# Nanobody substitutions against a bacterial DUF2203 family protein

Target sequence: MSDFQEKKYSIKEAEALIPGLKKDFEEIVELKKKLDDIGFDIVYGTFREGCSPNGTGSLPQDFLDFCGIIENNFHKVGILLRSLDEGIVDFPAKRGKDDVFITWIYPESKINYWYFPEEGYQEKKSIVDF

Starting nanobody, numbered sequentially: QVQLVESGGGSVQAGGSLRLSCAASGQEVYLAMMGWFRQAPGKEREGVAALRTLSGLTYYADSVKGRFTVSLDNAKNTVYLQMNSLKPEDTALYYCAAIRNVLVPTFRESDMDYWGQGTQVTVSA

Predicted starting complex, target first:
Amino acid sequence: MSDFQEKKYSIKEAEALIPGLKKDFEEIVELKKKLDDIGFDIVYGTFREGCSPNGTGSLPQDFLDFCGIIENNFHKVGILLRSLDEGIVDFPAKRGKDDVFITWIYPESKINYWYFPEEGYQEKKSIVDF
Amino acid sequence: QVQLVESGGGSVQAGGSLRLSCAASGQEVYLAMMGWFRQAPGKEREGVAALRTLSGLTYYADSVKGRFTVSLDNAKNTVYLQMNSLKPEDTALYYCAAIRNVLVPTFRESDMDYWGQGTQVTVSA
Repeated sequence: MSDFQEKKYSIKEAEALIPGLKKDFEEIVELKKKLDDIGFDIVYGTFREGCSPNGTGSLPQDFLDFCGIIENNFHKVGILLRSLDEGIVDFPAKRGKDDVFITWIYPESKINYWYFPEEGYQEKKSIVDF
Repeated sequence: QVQLVESGGGSVQAGGSLRLSCAASGQEVYLAMMGWFRQAPGKEREGVAALRTLSGLTYYADSVKGRFTVSLDNAKNTVYLQMNSLKPEDTALYYCAAIRNVLVPTFRESDMDYWGQGTQVTVSA
């Protein structure tokens, strides 16, 4: 399996990051909106057909900024942005001996869910049962 | 479209070293993550090492951690895999692979957008 070791978070550690993550999430949503407006596809990292200025395909600064926030503020610190559209953010965690995800959903103020990676997000459980 | 070309494979005795290269050409799109998979005969292809191209964050399989180093030469759009202290169990076809989408959080086979043709590494006892 290609999964590599990641930092593990406690609920308390993850919740301490929420205020900063909310600001980061709002910035990446705004950057995505700007990129959508000029026809730049963030999934493929390229302009849609007919949208490139002068046909060069040069990467817009807004895209580089978008990627920078995703990589430096989420992935580099072991935080997984699972869905930009639904605002789903996963933190690798331990529940006893088990590797799990604890999940923050923008714009909630606390971590309310956890799930086993093998069962998937749709099988998330209340954090009360953690 | 992006083309990934591996080189540097070969045969070596256990304890030896090899350096794989993967040059990305025709690249007019952002590659968010680049890295290496390997497949031994009769086994599933497994991730070996990867890096995120912008941040430089690296990832390693437990079986290679401390022995292999992945790196990127930004000027040449080339990712390297330095393989030290090689063991017979490292014998495999090694594939370069890449992901375009920065939102993909992990280096999983099903998420790869581009694959190289593979280069054989053979480690004799």

All structures and outcomes here are computed predictions, not laboratory measurements.

## CDR2 and the edge of CDR3

Should L57Q+T106H go into the affinity-maturation round?

Result: Optional; predicted binding seems unaffected. Binder Gln57 gives up most of leucine's contact with target Lys76, while binder His106 reaches target Phe4, possibly an even trade. The starting nanobody remains the working design, which changes only when a mutant improves on it.

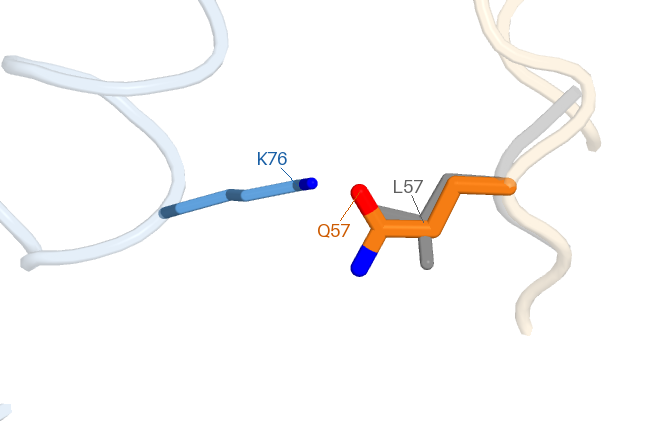
L57Q near target Lys76, with the old side chain gray, the new one orange and target residues blue. Only one of the repeated predictions is pictured each time, with dashes for its possible hydrogen bonds; the description keeps to bonds found in a majority of the models.

Is this binder improved by S55G+F107G?

Result: It appears not; modelled binding stays level. Binder Ser55's hydrogen bond to target Glu71 disappears and seems dispensable. Binder Phe107 has no stable contact to lose.

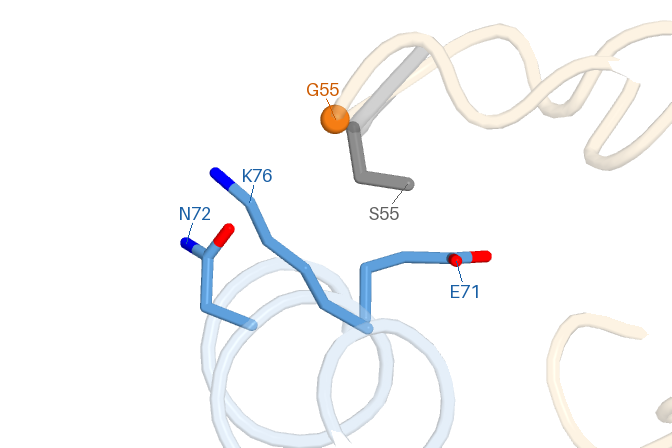
S55G with target Glu71, Asn72 and Lys76.

Should I expect S55D+L57F to boost binding?

Result: No, expect a decline. Binder Asp55 replaces the hydrogen bond to target Glu71 with a nearby like charge, a plausible source of repulsion. Binder Phe57 also loses leucine's contact with target Lys76, and binder Arg52 releases target His75, so either substitution may contribute.

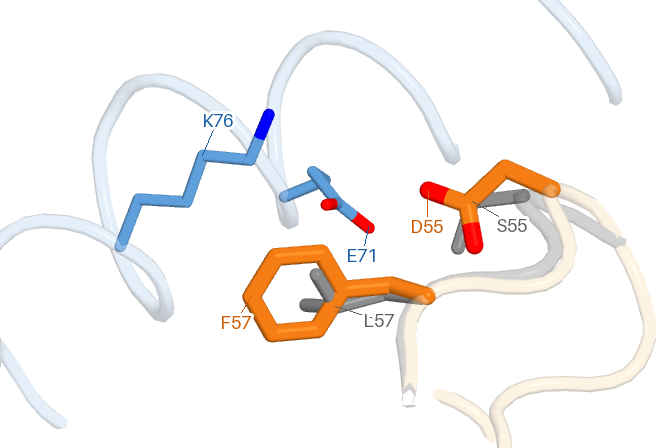
S55D+L57F with target Glu71 and Lys76.

## CDR1, CDR3 and the interface arginines

Up, down, or flat: binding after V29F+A32V?

Result: Flat, as computed. Binder Phe29, like valine, only grazes the target loop around Gly45, and binder position 32 makes no lasting contact either way. The added bulk seems to find little to grip.

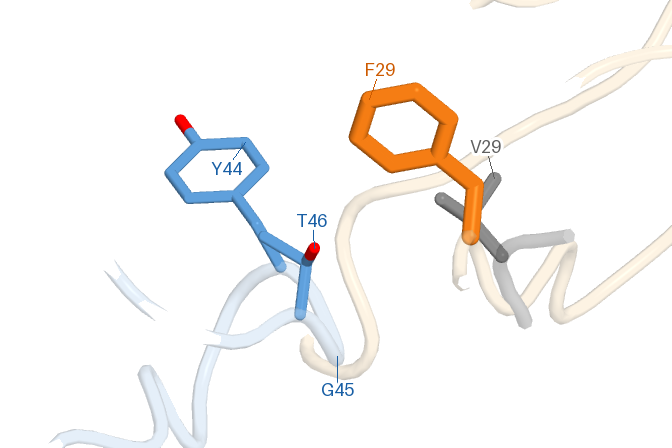
V29F beside target Tyr44, Gly45 and Thr46.

How does R52S+R100E rate as a modification?

Result: Very harmful to predicted binding. In the working design, Arg52 lies against target Glu71 and hydrogen-bonds to target His75, while binder Arg100 bonds to the backbone of target Tyr44. Serine is much shorter and glutamate reverses the charge, but the mutant cannot be placed reliably, leaving its contacts unknown.

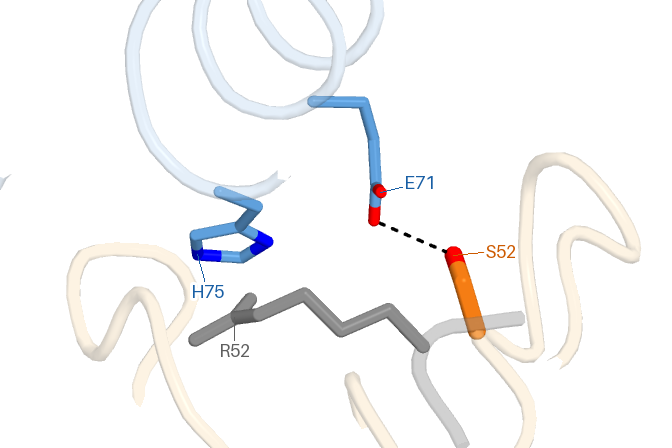
R52S with target Glu71 and His75.

Should L103Y+F107A go forward to affinity maturation?

Result: No; it seems to undermine modelled binding. Binder Leu103 rests on target Phe66 and Ile70. Tyrosine keeps the first but trades the second for target Ile42 and Leu81, while binder Val102 leaves target Phe66. The larger, more polar side chain may fit this hydrophobic patch poorly, although binder Ala107, now touching target Phe4, could also matter.

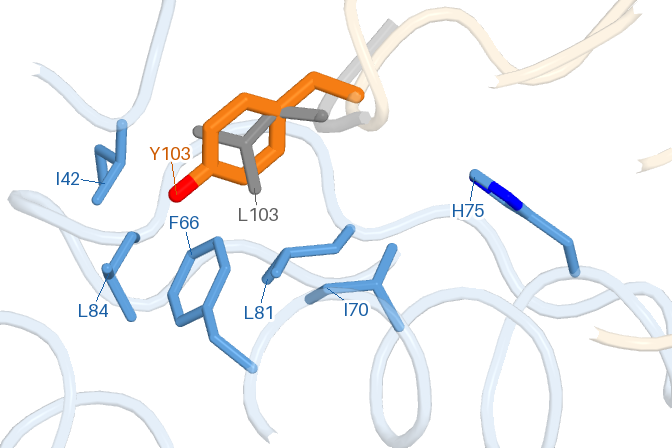
L103Y among target Ile42, Phe66, Ile70 and Leu81.

Is the nanobody improved by R52P+R100Y?

Result: It appears not; predicted binding worsens. Binder Pro52 still touches target Glu71, and binder Tyr100 lies against target Val43 and Tyr44. However, both arginines' hydrogen bonds vanish, along with binder Leu103's hydrophobic contacts, and the new packing apparently cannot compensate.

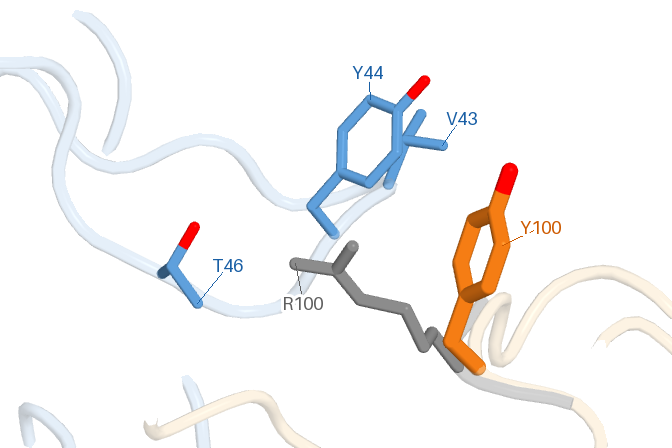
R100Y with target Val43, Tyr44 and Thr46.

Should I expect a boost from S55R+F107A?

Result: No, weaker binding is expected. Binder Arg55 hydrogen-bonds to target Asn72 instead of Glu71, binder Ala107 meets target Phe4, and binder Val102 loses target Ile70. The added positive charge yields no salt bridge. Both mutants containing F107A decline, so S55R cannot take sole blame.

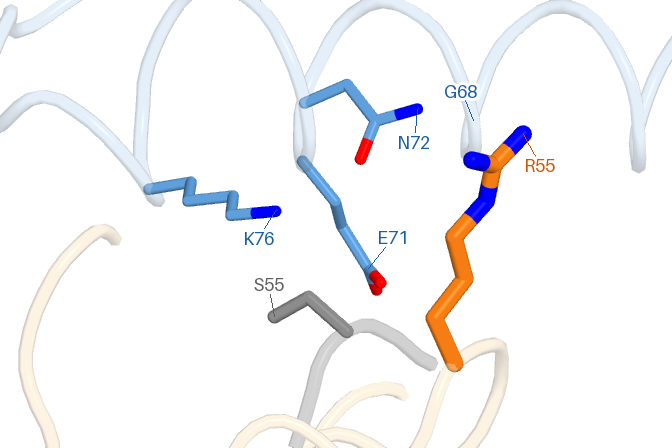
S55R near target Gly68, Glu71, Asn72 and Lys76.

Is binding up, down, or flat after V104L+F107S?

Result: Flat, in the prediction. Binder position 104 only brushes target His75 with either side chain, and binder Ser107 scarcely reaches target Met1. Both positions look peripheral in this pose.

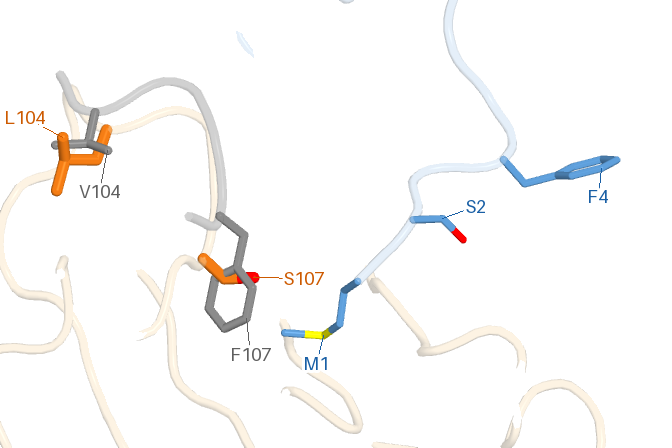
V104L+F107S with target Met1, Ser2 and Phe4.

How would you rate R52T+V102N?

Result: Most likely harmful to modelled binding. Binder Thr52 loses arginine's hydrogen bond to target His75. Binder Val102 nestles against target Phe66, Cys67 and Ile70, whereas polar asparagine only skims this hydrophobic surface, and binder Leu103 slips off it too. Either substitution could explain the decline.

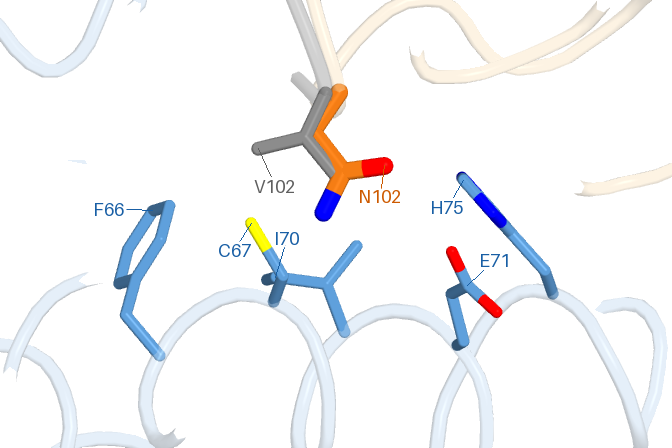
V102N with target Phe66, Cys67, Ile70 and His75.

## The target's helix face and N-terminus

Does Y30L+R108S belong in the affinity-maturation round?

Result: Optional; computed binding seems unchanged. Binder Leu30 keeps tyrosine's contacts with target Leu59 and Phe63 but not Cys67, suggesting that a smaller hydrophobic residue can serve. Binder position 108 has no persistent partner before or after.

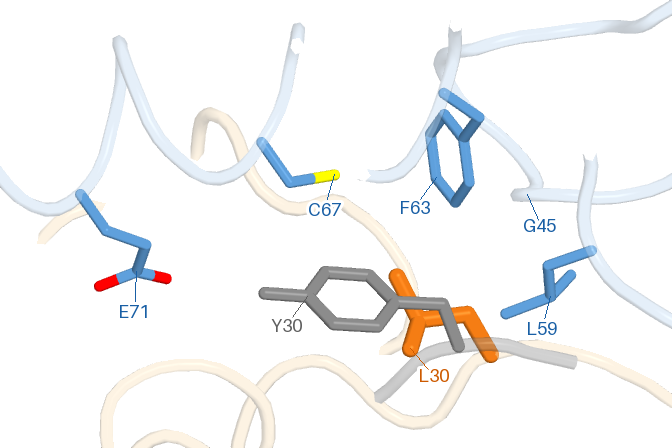
Y30L with target Leu59, Phe63 and Cys67.

Does L54F+R108S improve this binder?

Result: It appears so; predicted binding strengthens. Binder Leu54 contacts only target Cys67, whereas phenylalanine spreads across target Leu64, Cys67, Gly68 and Glu71. Glycine's lack of a side chain probably leaves room for a ring against the helix. Binder Ser108 makes no steady contact, so L54F is the likelier cause, though it is not tested alone. This mutant becomes the working design.

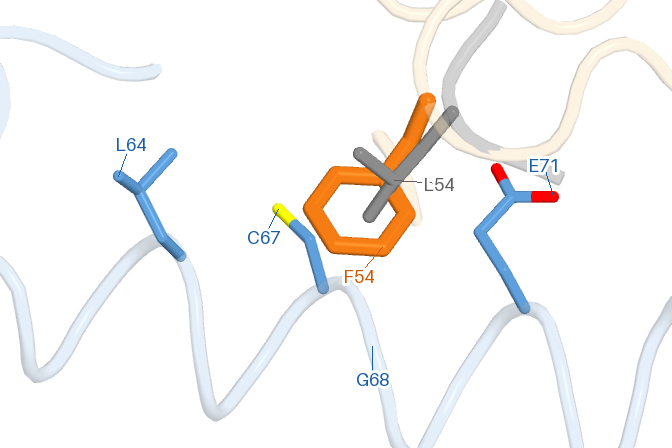
L54F against target Leu64, Cys67, Gly68 and Glu71.

Should I expect F54M+L103D to strengthen binding?

Result: No, expect a drop. Binder Met54 retains most of the ring's contacts but misses target Gly68. Binder Asp103 abandons leucine's packing against target Phe66 and Ile70, and a charge beside hydrophobic residues is plausibly the larger cost.

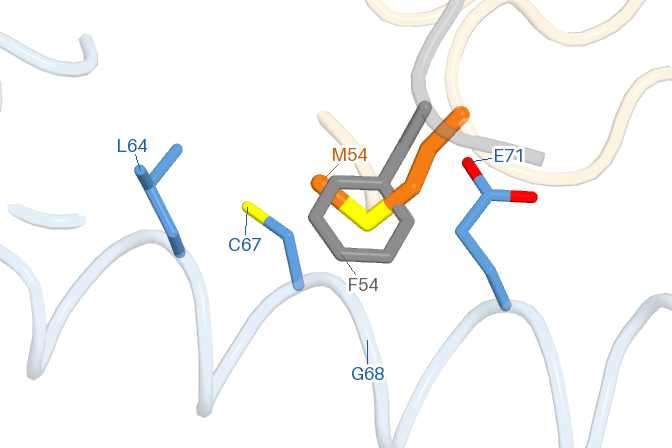
F54M with target Leu64, Cys67, Gly68 and Glu71.

Up, down, or flat: binding after M33A+S108R?

Result: Up, as modelled. The binder's restored Arg108 now forms a salt bridge with target Asp3. Binder Ala33 only grazes target Phe4, but binder Ala50, Arg52 and Leu57 all close around that ring. Since Arg108 lacks this bridge in the starting nanobody, removing the bulky methionine may help the target's N-terminus settle in. Both substitutions are kept.

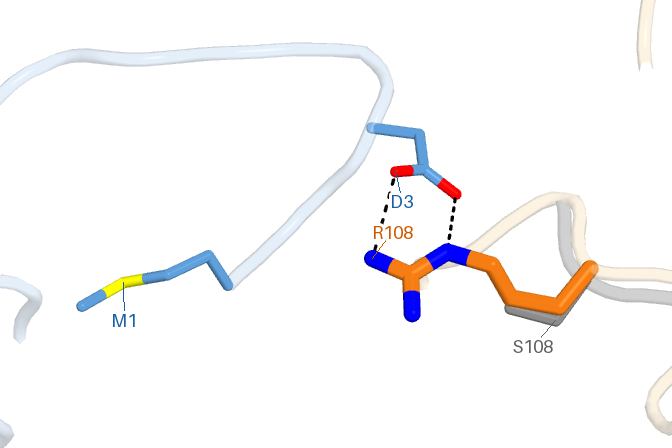
S108R with target Met1 and Asp3.

How does Y30P+L51I rate?

Result: Harmful, the prediction suggests. Binder Tyr30 touches target Gly45, Leu59, Phe63 and Cys67, with a backbone hydrogen bond to the glycine. Proline, which lacks a backbone NH and constrains the loop, keeps only target Leu59. Binder position 51 remains marginal to target Phe4, pointing to Y30P as the likelier problem.

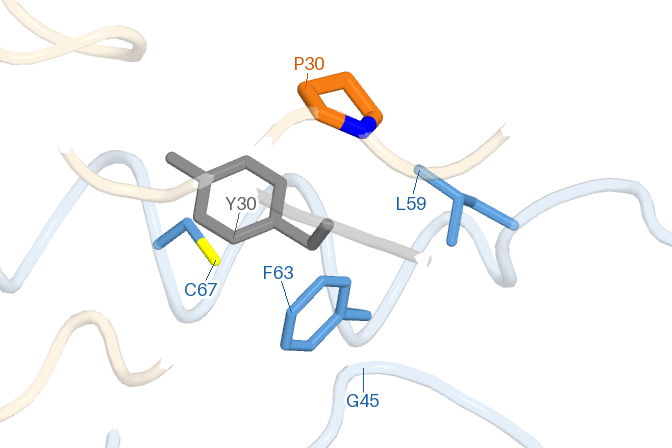
Y30P with target Gly45, Leu59, Phe63 and Cys67.

Should A33V+F54Y go into affinity maturation?

Result: Yes; it seems to boost predicted binding. Binder Val33 sits against target Phe4, which alanine hardly reaches. Binder Tyr54 keeps target Gly68 and Glu71, leaves Cys67 and hydrogen-bonds to Asn72, presumably through its added hydroxyl. Either gain could contribute, and both substitutions enter the working design.

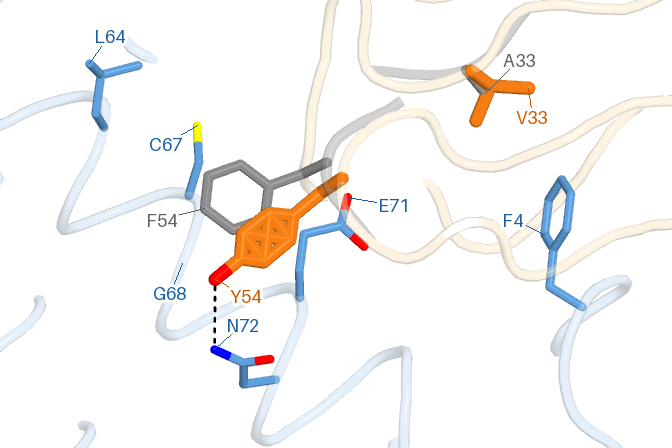
A33V+F54Y with target Phe4, Cys67, Gly68, Glu71 and Asn72.

## Around binder Arg52

Is this binder improved by R52D+N101D?

Result: It appears not; computed binding worsens sharply. In the working design, Arg52 touches target Phe4, forms a salt bridge with target Glu71 and hydrogen-bonds to target His75, while binder Asn101 touches target Val43. Aspartate at 52 might repel the glutamate, but no dependable pose emerges to show this.

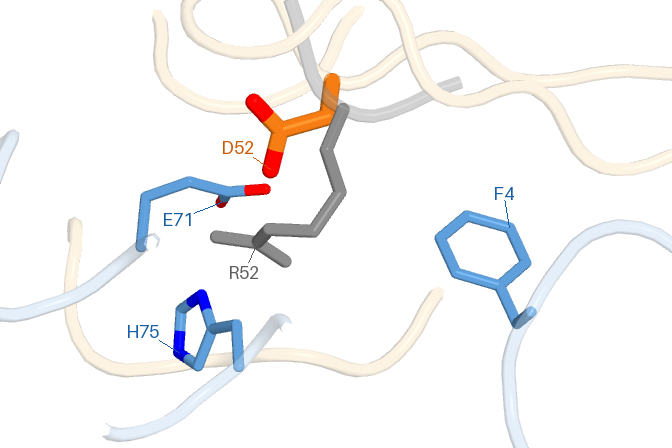
R52D with target Phe4, Glu71 and His75.

Should I expect R52P+T58H to boost binding?

Result: No, expect a steep decline. Binder Pro52 loses arginine's salt bridge and hydrogen bond, and the pose shifts. Binder His58 drops only threonine's faint contacts with target Asp3 and Phe4, so R52P probably matters more.

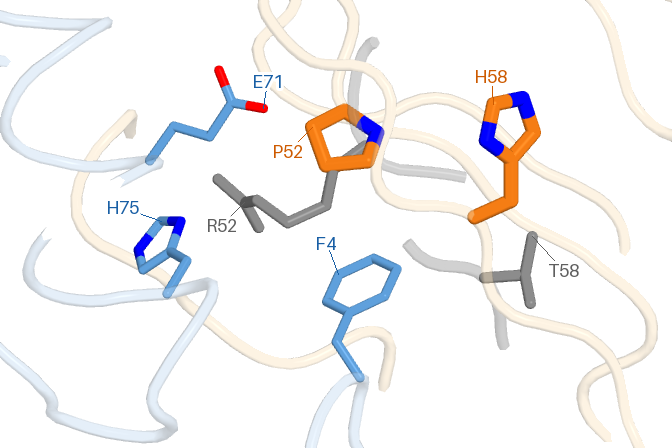
R52P+T58H with target Phe4, Glu71 and His75.

## The whole interface

The best design carries M33V+L54Y relative to the start and is predicted to bind far better.

Final sequence: QVQLVESGGGSVQAGGSLRLSCAASGQEVYLAVMGWFRQAPGKEREGVAALRTYSGLTYYADSVKGRFTVSLDNAKNTVYLQMNSLKPEDTALYYCAAIRNVLVPTFRESDMDYWGQGTQVTVSA

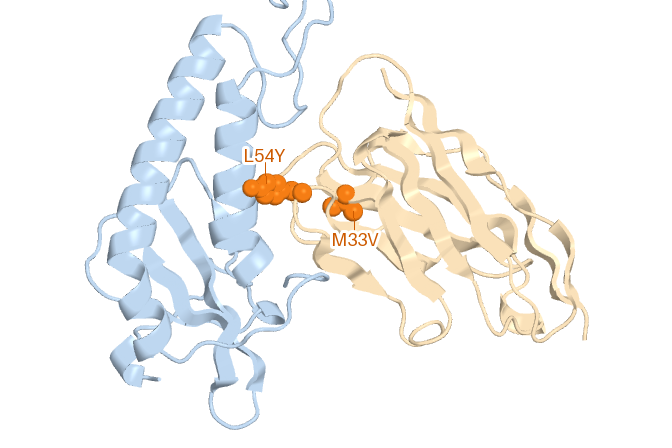
The final complex, with the target pale blue, the binder pale orange and side chains differing from the start as orange spheres.

The predictions favor arginine at binder position 52, reaching target Phe4, Glu71 and His75. Every mutant replacing it fares worse, though each carries a second substitution. They also favor an aromatic ring at binder 54, with tyrosine covering target Gly68 and bonding to Asn72. Facing the target's N-terminus, a small hydrophobic residue at binder 33 appears to suit target Phe4, while binder Arg108 pairs with target Asp3.

Binder Val102 and Leu103 supply aliphatic packing against target Phe66 and Ile70, and tyrosine or leucine at binder 30 covers target Leu59 and Phe63. Binder Arg100, beside target Tyr44, seems worth keeping. With the caution that all substitutions come in pairs, the predictions disfavor acidic residues near target Glu71, polar or charged replacements at binder 102 and 103, and proline at binder 30 or 52.